The target is a DUF3293 domain-containing protein from a Planctomycetota bacterium, possibly one domain of a larger chain. Its binding site combines a helix with neighboring loops, and the binder is a helical miniprotein of 63 residues.

Target sequence: MDFHDSSGAAERELLKKAFCATRYEAFGLGYELSLRVDQPHPELDALLLKTSRTDWAFLTAWNPRSIPTDAQQNSKANKELETKLGELRDEEGRPLLILPGRGVGPDPNWPPEESFLVLGISNAQAATLCEHFNQWARLAGTRGASADLVWSRPPDQQPH

Starting binder: MSKKKLKKAQKKLYKYVKILKKNGGKPDTSKLPDLDMTEEELEELAKENPNLAVLYVALRQFR

The predicted pose of the binder on its target:
């Protein structure tokens, strides 16, 4: 999808609707979490406090550019994402905390997108991964604030 | 009127999702769904199936 043509503003508005209608679920460390764009998340805030983490992002390599892709290719891309996340460290030199998750749209016939909720990841680290895996946007935030929809830079404005 | 037409559009789009998945996310322009939706119909689709609405607009750019 190209944001630079005459219909690009309408396409971005449709993407925003899709992201805003998505429930972002994550599981682990004794928590079952459910996040939405622009909503508070008291259970995630408690987990962030308990683990001494502040920043977080919800990341996926599933269905690049929102184009449905086969499960084998998606799973391979997500394994690559998980490997890259395992190589990163937070500001205090600790490994990131990586929880399995999924993005679930309102249409039950649209398959959930396998994802990761990542605690301790910086905005710069998350942005680089989203751009590498051709994702339009991510859900991200800081302990105590509502979840934000954060857009990736358009391809013509990215480094390289 | 629009409920039945909307369901037909959803069916056609989900059939094409299967084609995209088999092609690794590459569109097959010979098998594009035969859909013409007004902007009002697209808005109705987006309310129930926002991901399908995104797909429709992306496919509309092909002939």
């Amino acid at each position: 999808m190209d944001f630079h043509d005459s219909s690009g503003a309408a396409e971005r508005e449709l993407l925003k609707k899709a992201f805003c209608a998505t429930r972002y679920e994550a599981f682990g460390l004794g928590y079952e979490l459910s996040l939405r764009v622009d909503q508070p998340h008291p259970e995630l805030d408690a987990l962030l406090l308990k683990t001494s983490r502040t920043d977080w992002a919800f990341l996926t390599a599933w269905n690049p550019r929102s184009i449905p892709t086969d499960a084998q290719q998606n799973s391979k891309a997500n394994k690559e994402l998980e490997t890259k996340l395992g190589e990163l460290r937070d500001e205090e030199g600790r490994p990131l905390l990586i929880l399995p998750g999924r993005g679930v749209g309102p249409d039950p016939n649209w398959p959930p997108e396998e994802s990761f909720l990542v605690l301790g990841i910086s905005n710069a680290q998350a942005a680089t991964l989203c751009e590498h895996f051709n994702q339009w946007a991510r859900l991200a935030g800081t302990r105590g604030a509502s979840a934000d929809l954060v857009w990736s830079r358009p391809p013509d404005q990215q480094p390289h | 009127m629009s409920k039945k037409k909307l369901k037909k559009a959803q069916k056609k789009l989900y059939k094409y999702v299967k084609i995209l998945k088999k092609n690794g996310g590459k569109p097959d322009t010979s098998k594009l769904p035969d859909l013409d939706m007004t902007e009002e119909e697209l808005e109705e689709l987006a309310k129930e199936n926002p991901n399908l609405a995104v797909l429709y607009v992306a496919l509309r750019q092909f002939r």

At the outset, the binder meets the target's helix around Leu14, its loop from Ile67 to Asp70, and another loop from Pro106 to Trp110. Every mutation is made in the binder, and each mutant is built on and compared with the best design so far. All structures and effects on binding described here are computational predictions, not experimental measurements.

## Mutant 1

Q: Binder Leu52 rests on target Trp110, while Ala58 grazes target Met1. What does L52I+A58N do?

A: The score is essentially unchanged, and the starting design stays. The mutant has no reliable pose, so contacts cannot explain the tie.

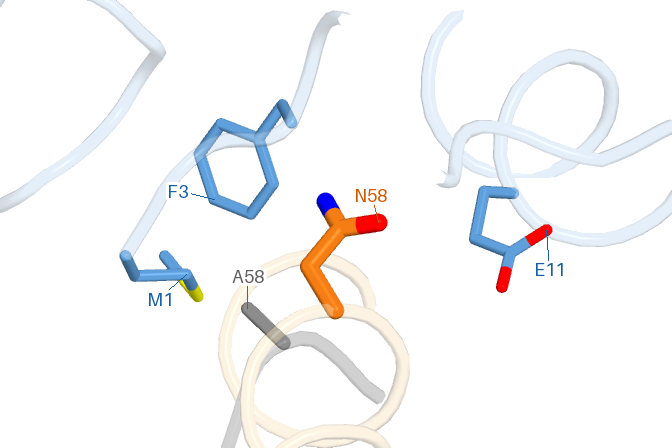
A58N near target Met1, Phe3 and Glu11, with the old side chain gray, the new one orange and target residues blue. Here and below, any dashes link polar atoms that lie close in one sampled model; some don't hold up in repeat predictions, and the text doesn't count them.

## Mutant 2

Q: Binder Lys21 lies against target Pro68, Thr69 and Asp70, and Gly25 brushes the same loop. How does K21D+G25K fare?

A: It scores below the starting design, and its placement is uncertain. An aspartate near target Asp70 may be repelled, though losing the flexible glycine could also matter.

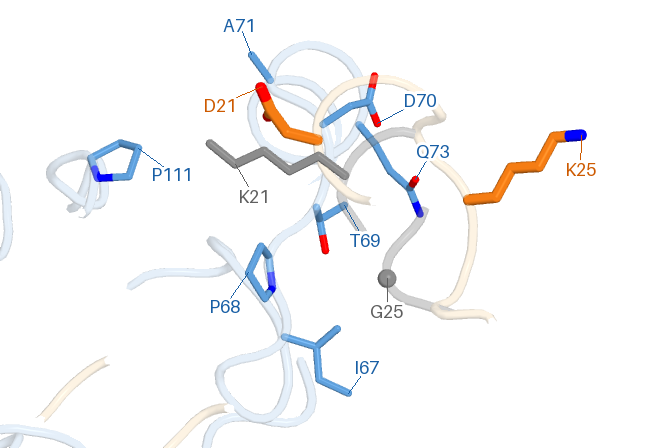
K21D+G25K beside the target's Ile67 to Ala71 stretch.

## Mutant 3

Q: Binder Leu20 contacts target Ile67 and Pro68, and Val54 contacts target Leu14 and Leu15. What follows from enlarging both with L20F+V54L?

A: The pair is predicted to weaken binding. No dependable pose emerges; either larger side chain might crowd its nonpolar patch.

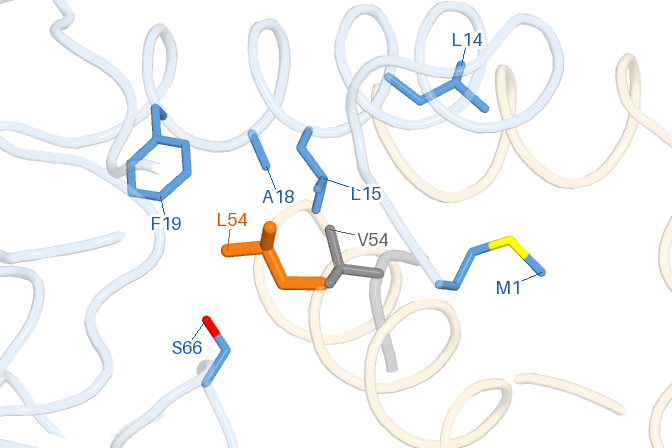
V54L with target Leu14, Leu15, Ala18 and neighbors.

## Mutant 4

Q: Binder Asn49, in the loop before helix 3, hydrogen-bonds to target Asp107. What happens with N49H?

A: The modelled interface improves, making this the best design so far. His49 only skims Asp107, but the binder shifts. Its Val17 moves from target Pro68 to Trp110, Lys21 bonds to the backbone of target Asn109, and Gly24 forms a backbone hydrogen bond with target Ala71. The gain may come from this repositioning.

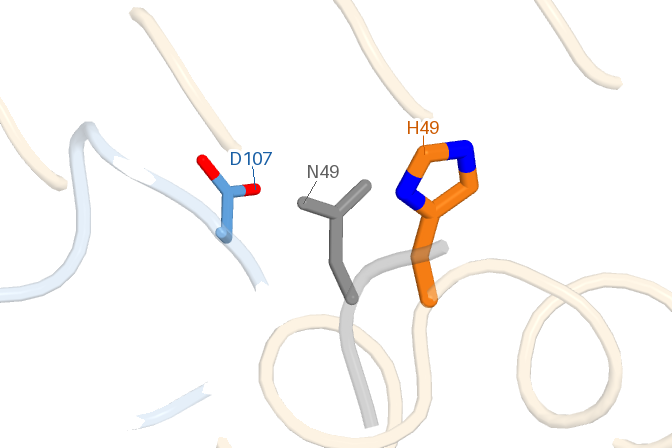
N49H beside target Asp107.

## Mutant 5

Q: Binder Leu20 now leans on target Pro68. What is the effect of L20G?

A: It scores far below the best design so far, with no trustworthy pose. Glycine removes a nonpolar contact and tends to destabilize helices, and either could be responsible.

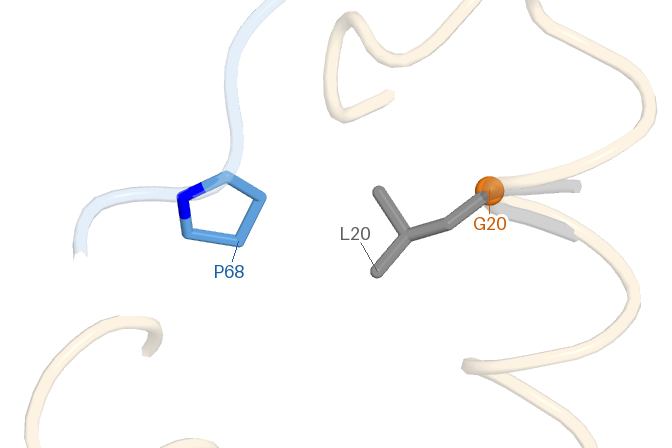
L20G near target Pro68, with the mutant laid onto the earlier design's pose.

## Mutant 6

Q: Binder Ala58, on helix 3, lightly touches target Ser66, Ile67 and Pro68. How does A58M compare?

A: The calculation favors it, and it is carried forward. Met58 only grazes target Arg65 and Ile67, but the pose shifts again: binder Val17 and Lys21 return to target Pro68, and the recent bonds to target Asn109 and Ala71 vanish. The longer side chain may help by reseating the binder.

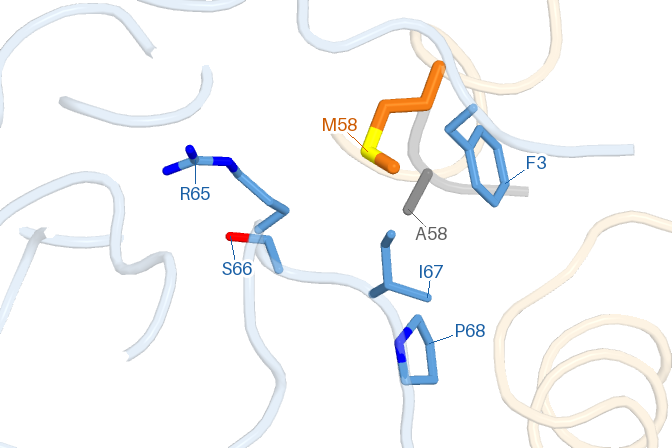
A58M with target Phe3 and Arg65 to Pro68.

## Mutant 7

Q: Binder Lys21 sits on target Pro68, Thr69 and Asp70, and in the current pose His49 hydrogen-bonds to target Asp107. What comes of K21Q+H49S?

A: It scores far above its parent and becomes the best design so far. Gln21 and Ser49 keep the same partners, so the contacts do not explain the gain. Serine is well suited to capping the start of a helix, but neither mutation can be credited alone.

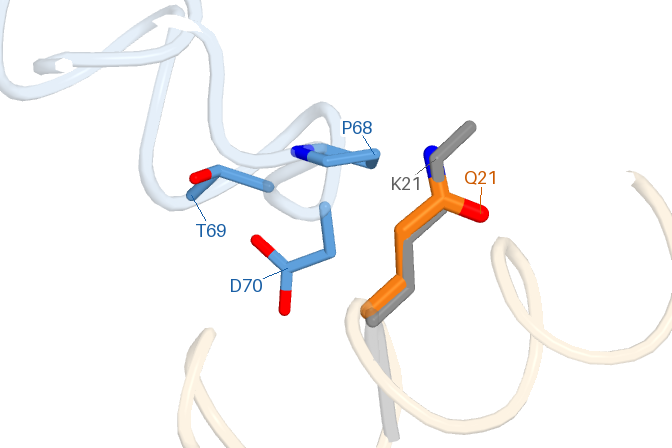
K21Q against target Pro68, Thr69 and Asp70.

## Mutant 8

Q: Binder Gln21 lies along target Pro68 to Asp70, and Ser49 bonds to target Asp107. Where does Q21K+S49D lead?

A: The modelled interface deteriorates sharply, and the pose is uncertain. Asp49 would plausibly repel target Asp107, although restoring lysine may also undo part of the previous gain.

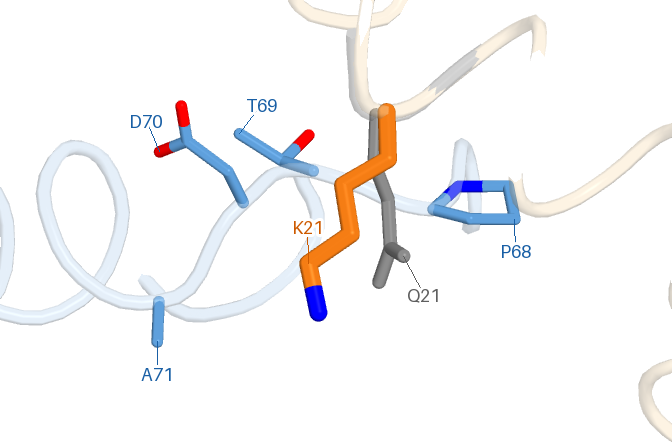
Q21K near target Pro68 to Ala71, with the mutant laid onto the earlier design's pose.

## Mutant 9

Q: Binder Gly24 has no steady target partner, and Ala46 just reaches target Leu14. What does G24D+A46D do?

A: The calculation strongly disfavors it and gives no reliable pose. Asp46 could put charge against a nonpolar residue, or Asp24 could strain a turn that needs glycine.

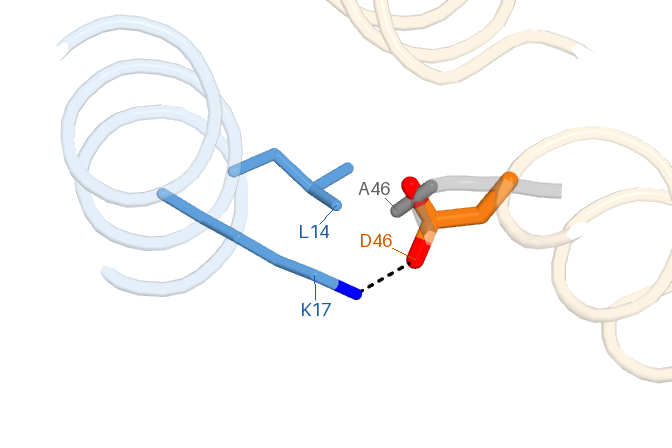
A46D near target Leu14 and Lys17.

## Mutant 10

Q: Binder Pro50 begins helix 3 and nestles against target Ala18 and Pro106. How does P50M fare?

A: It is predicted to weaken binding greatly. The mutant cannot be placed with confidence, but a long, flexible chain may be a poor substitute for the compact ring.

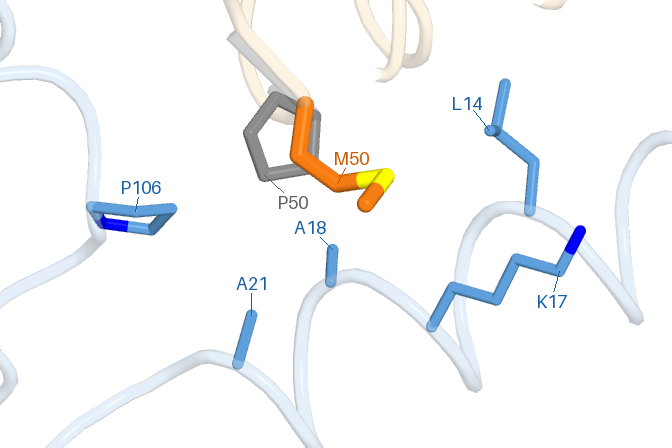
P50M with target Ala18, Pro106 and neighbors.

## Mutant 11

Q: Binder Leu59 now touches target Phe3. What does L59I change?

A: The score barely moves, and Leu59 stays. Isoleucine also meets Phe3, although binder Gln61 loses its contact with that ring. Either nonpolar shape seems adequate.

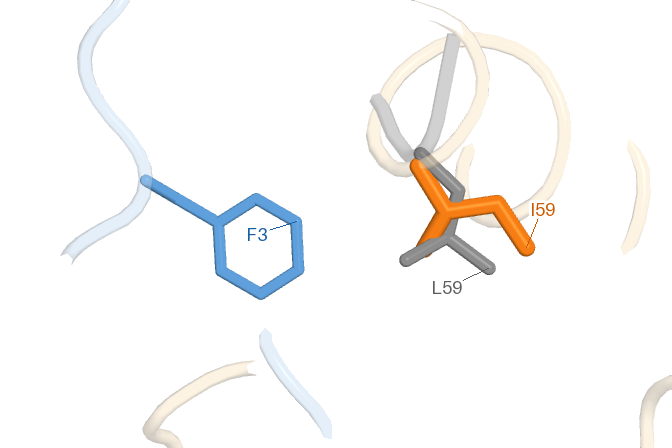
L59I beside target Phe3.

## Mutant 12

Q: With binder Pro50 set against target Ala18 and Pro106, what happens on making P50V?

A: This mutant scores far below the best design so far. Val50 keeps both partners and adds target Lys17, but binder Tyr14 loses its packing on target Asp107 and Trp110 and its bond to the Trp110 backbone. Proline may help hold the binder where Tyr14 can engage.

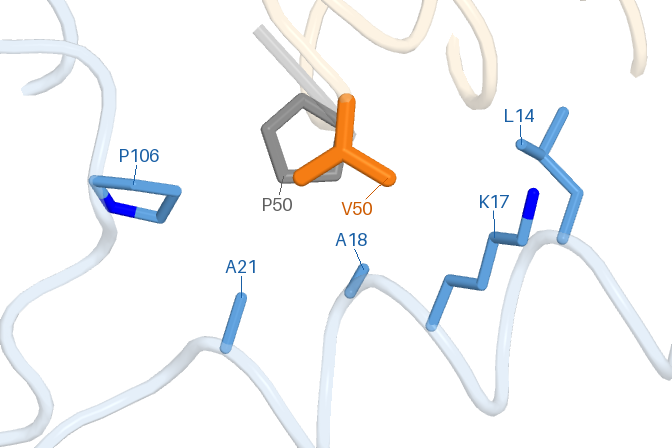
P50V with target Lys17, Ala18, Pro106 and neighbors.

## Mutant 13

Q: Binder Leu55, on helix 3, makes no consistent contact with the target. What is the effect of L55F?

A: The modelled interface deteriorates badly. Phe55 reaches target Pro68, but binder Leu20, Lys26 and Pro27 lose contacts with target Phe3, Asp2 and Met1, respectively. The bulky ring may pry the binder away from the target's N-terminus.

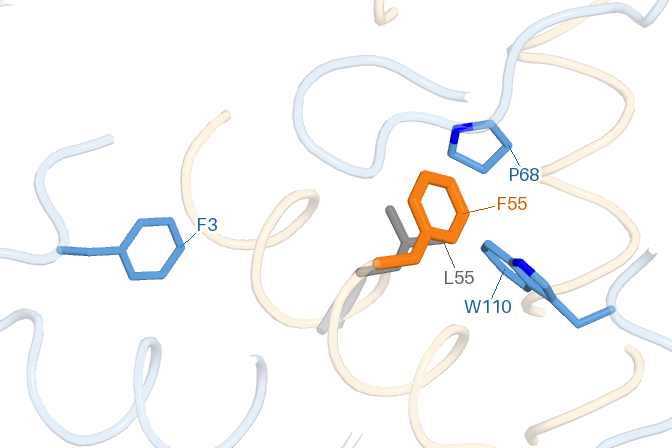
L55F among target Phe3, Pro68 and Trp110.

## Mutant 14

Q: Binder Glu48 brushes target Pro106 and Asp107, while Leu52 rests on target Trp110. How does E48N+L52E compare?

A: It is heavily disfavored by the calculation. Asn48 remains peripheral. Glu52 still touches Trp110 and bonds to Asp107 through its backbone, but brings like charges together. The pose shifts, and binder Tyr14 loses its hydrogen bonds to both residues. Repulsion is a likely cause, though the mutations are not separated.

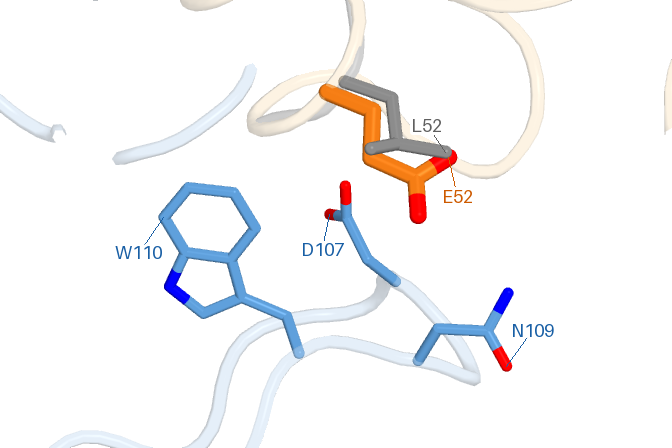
L52E with target Asp107, Asn109 and Trp110.

## Mutant 15

Q: What if P50F puts an aromatic ring where binder Pro50 meets target Ala18 and Pro106?

A: Predicted binding weakens greatly. Phe50 lies on target Lys17, Ala18 and Ala21 but leaves Pro106, and binder Tyr14 loses the same contacts as with valine. Since methionine, valine and phenylalanine all score poorly, proline's shape and rigidity probably matter more than nonpolar bulk.

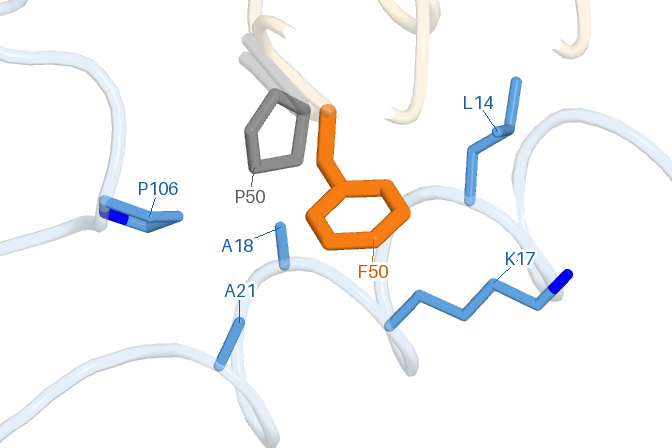
P50F with target Lys17, Ala18, Ala21 and Pro106.

## Mutant 16

Q: Binder Glu48, at the end of helix 2, has only glancing contact with target Pro106 and Asp107. What does E48W do?

A: The calculation is indifferent, so Glu48 remains. Tryptophan touches the same residues just as lightly, suggesting that this position lies at the rim of the interface.

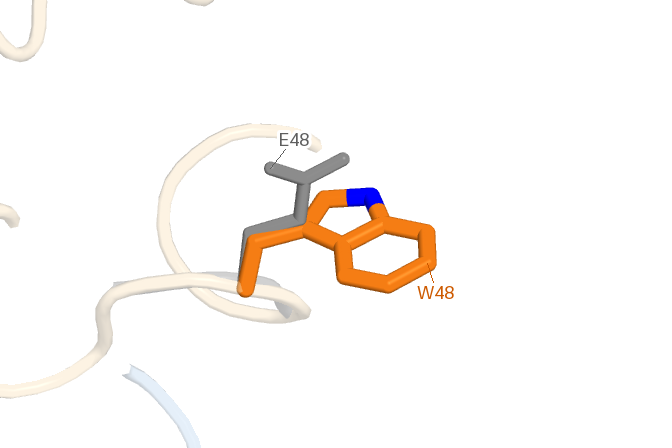
E48W, with no target residue close enough to be drawn.

## Mutant 17

Q: Binder Lys26 forms a salt bridge with target Asp2. What follows from K26D?

A: It scores below the best design so far. Asp26 finds no steady partner, binder Pro27 leaves target Met1 and Asp2, and Leu20 leaves target Phe3. Reversing the charge probably loosens this whole corner.

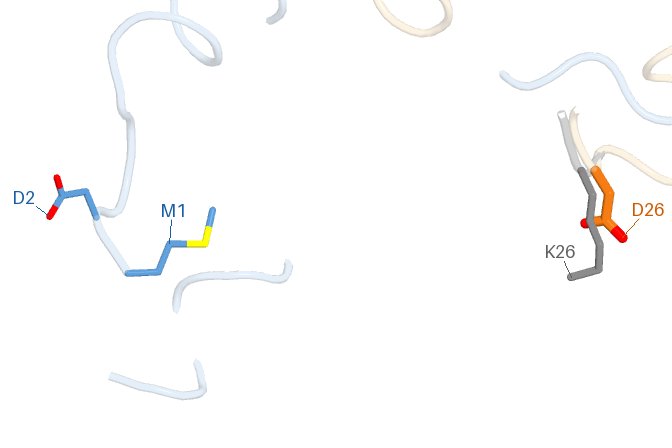
K26D near target Met1 and Asp2.

## Mutant 18

Q: Binder Leu55 has no steady partner on the target. How does L55I fare?

A: It scores about level, and leucine is kept. Ile55 reaches target Pro68 and Trp110 without the losses seen with phenylalanine. There appears to be room for a side chain of leucine's size, but no reward for the added contacts.

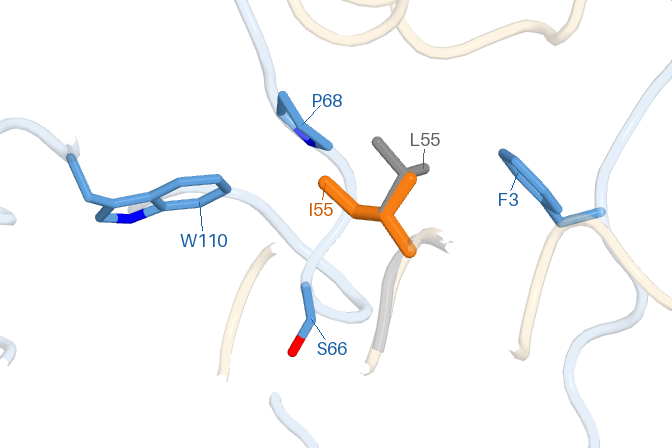
L55I with target Phe3, Ser66, Pro68 and Trp110.

## Mutant 19

Q: Binder Val17, on helix 1, presses on target Pro68. What comes of V17I?

A: Predicted binding is about the same, and Val17 stays. Ile17 keeps Pro68 and adds target Trp110, while binder Leu55 reaches Pro68 and Phe62 reaches target Asp2. The contacts do not reveal why this brings no gain.

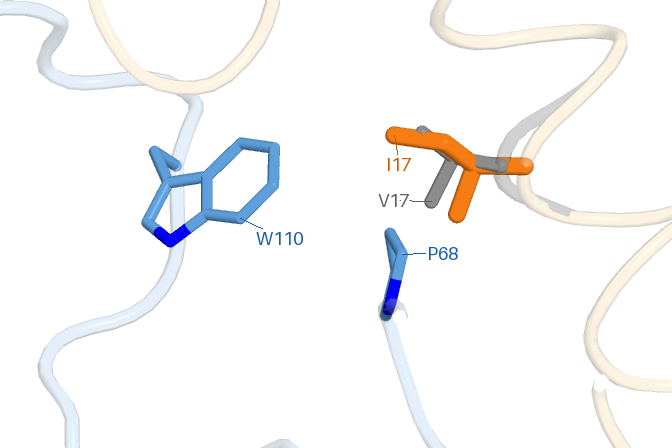
V17I with target Pro68 and Trp110.

## What the target wants

The best design overall is mutant 7, which differs from the start by K21Q+N49S+A58M. It scores far above the starting design, and its interface is predicted with confidence.

Final binder: MSKKKLKKAQKKLYKYVKILQKNGGKPDTSKLPDLDMTEEELEELAKESPNLAVLYVMLRQFR

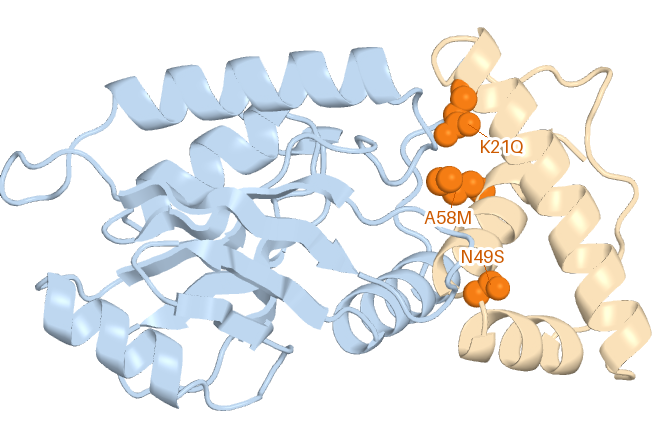
The final complex, with the target pale blue, the binder pale orange and side chains that differ from the start as orange spheres.

At the target's Pro106 to Trp110 loop, the predictions favor binder Pro50 beside a neutral hydrogen-bonding residue at 49, best represented by serine in combination with Gln21. Binder Tyr14, never mutated, bonds to target Asp107 and the Trp110 backbone, and several low-scoring mutants disturb it. Binder Asn51 and Leu52 also cover Trp110.

Elsewhere, the favored binder offers medium-sized nonpolar side chains: Val17 and Leu20 on target Pro68, with polar Gln21 alongside, and Val54 and Val57 around target Leu14. Binder Met58, Leu59, Gln61 and Phe62 gather around target Phe3, while positively charged Lys26 pairs with target Asp2. Isoleucine is tolerated at binder positions 17, 55 and 59, as is tryptophan at 48, all without predicted gain.

The calculations argue against replacing binder Pro50, stripping Leu20 to glycine, or placing a bulky ring at 55. They also disfavor acidic residues facing the target's aspartates, most directly at binder position 26 and, with less certainty because those mutations come in pairs, at 21, 49 and 52.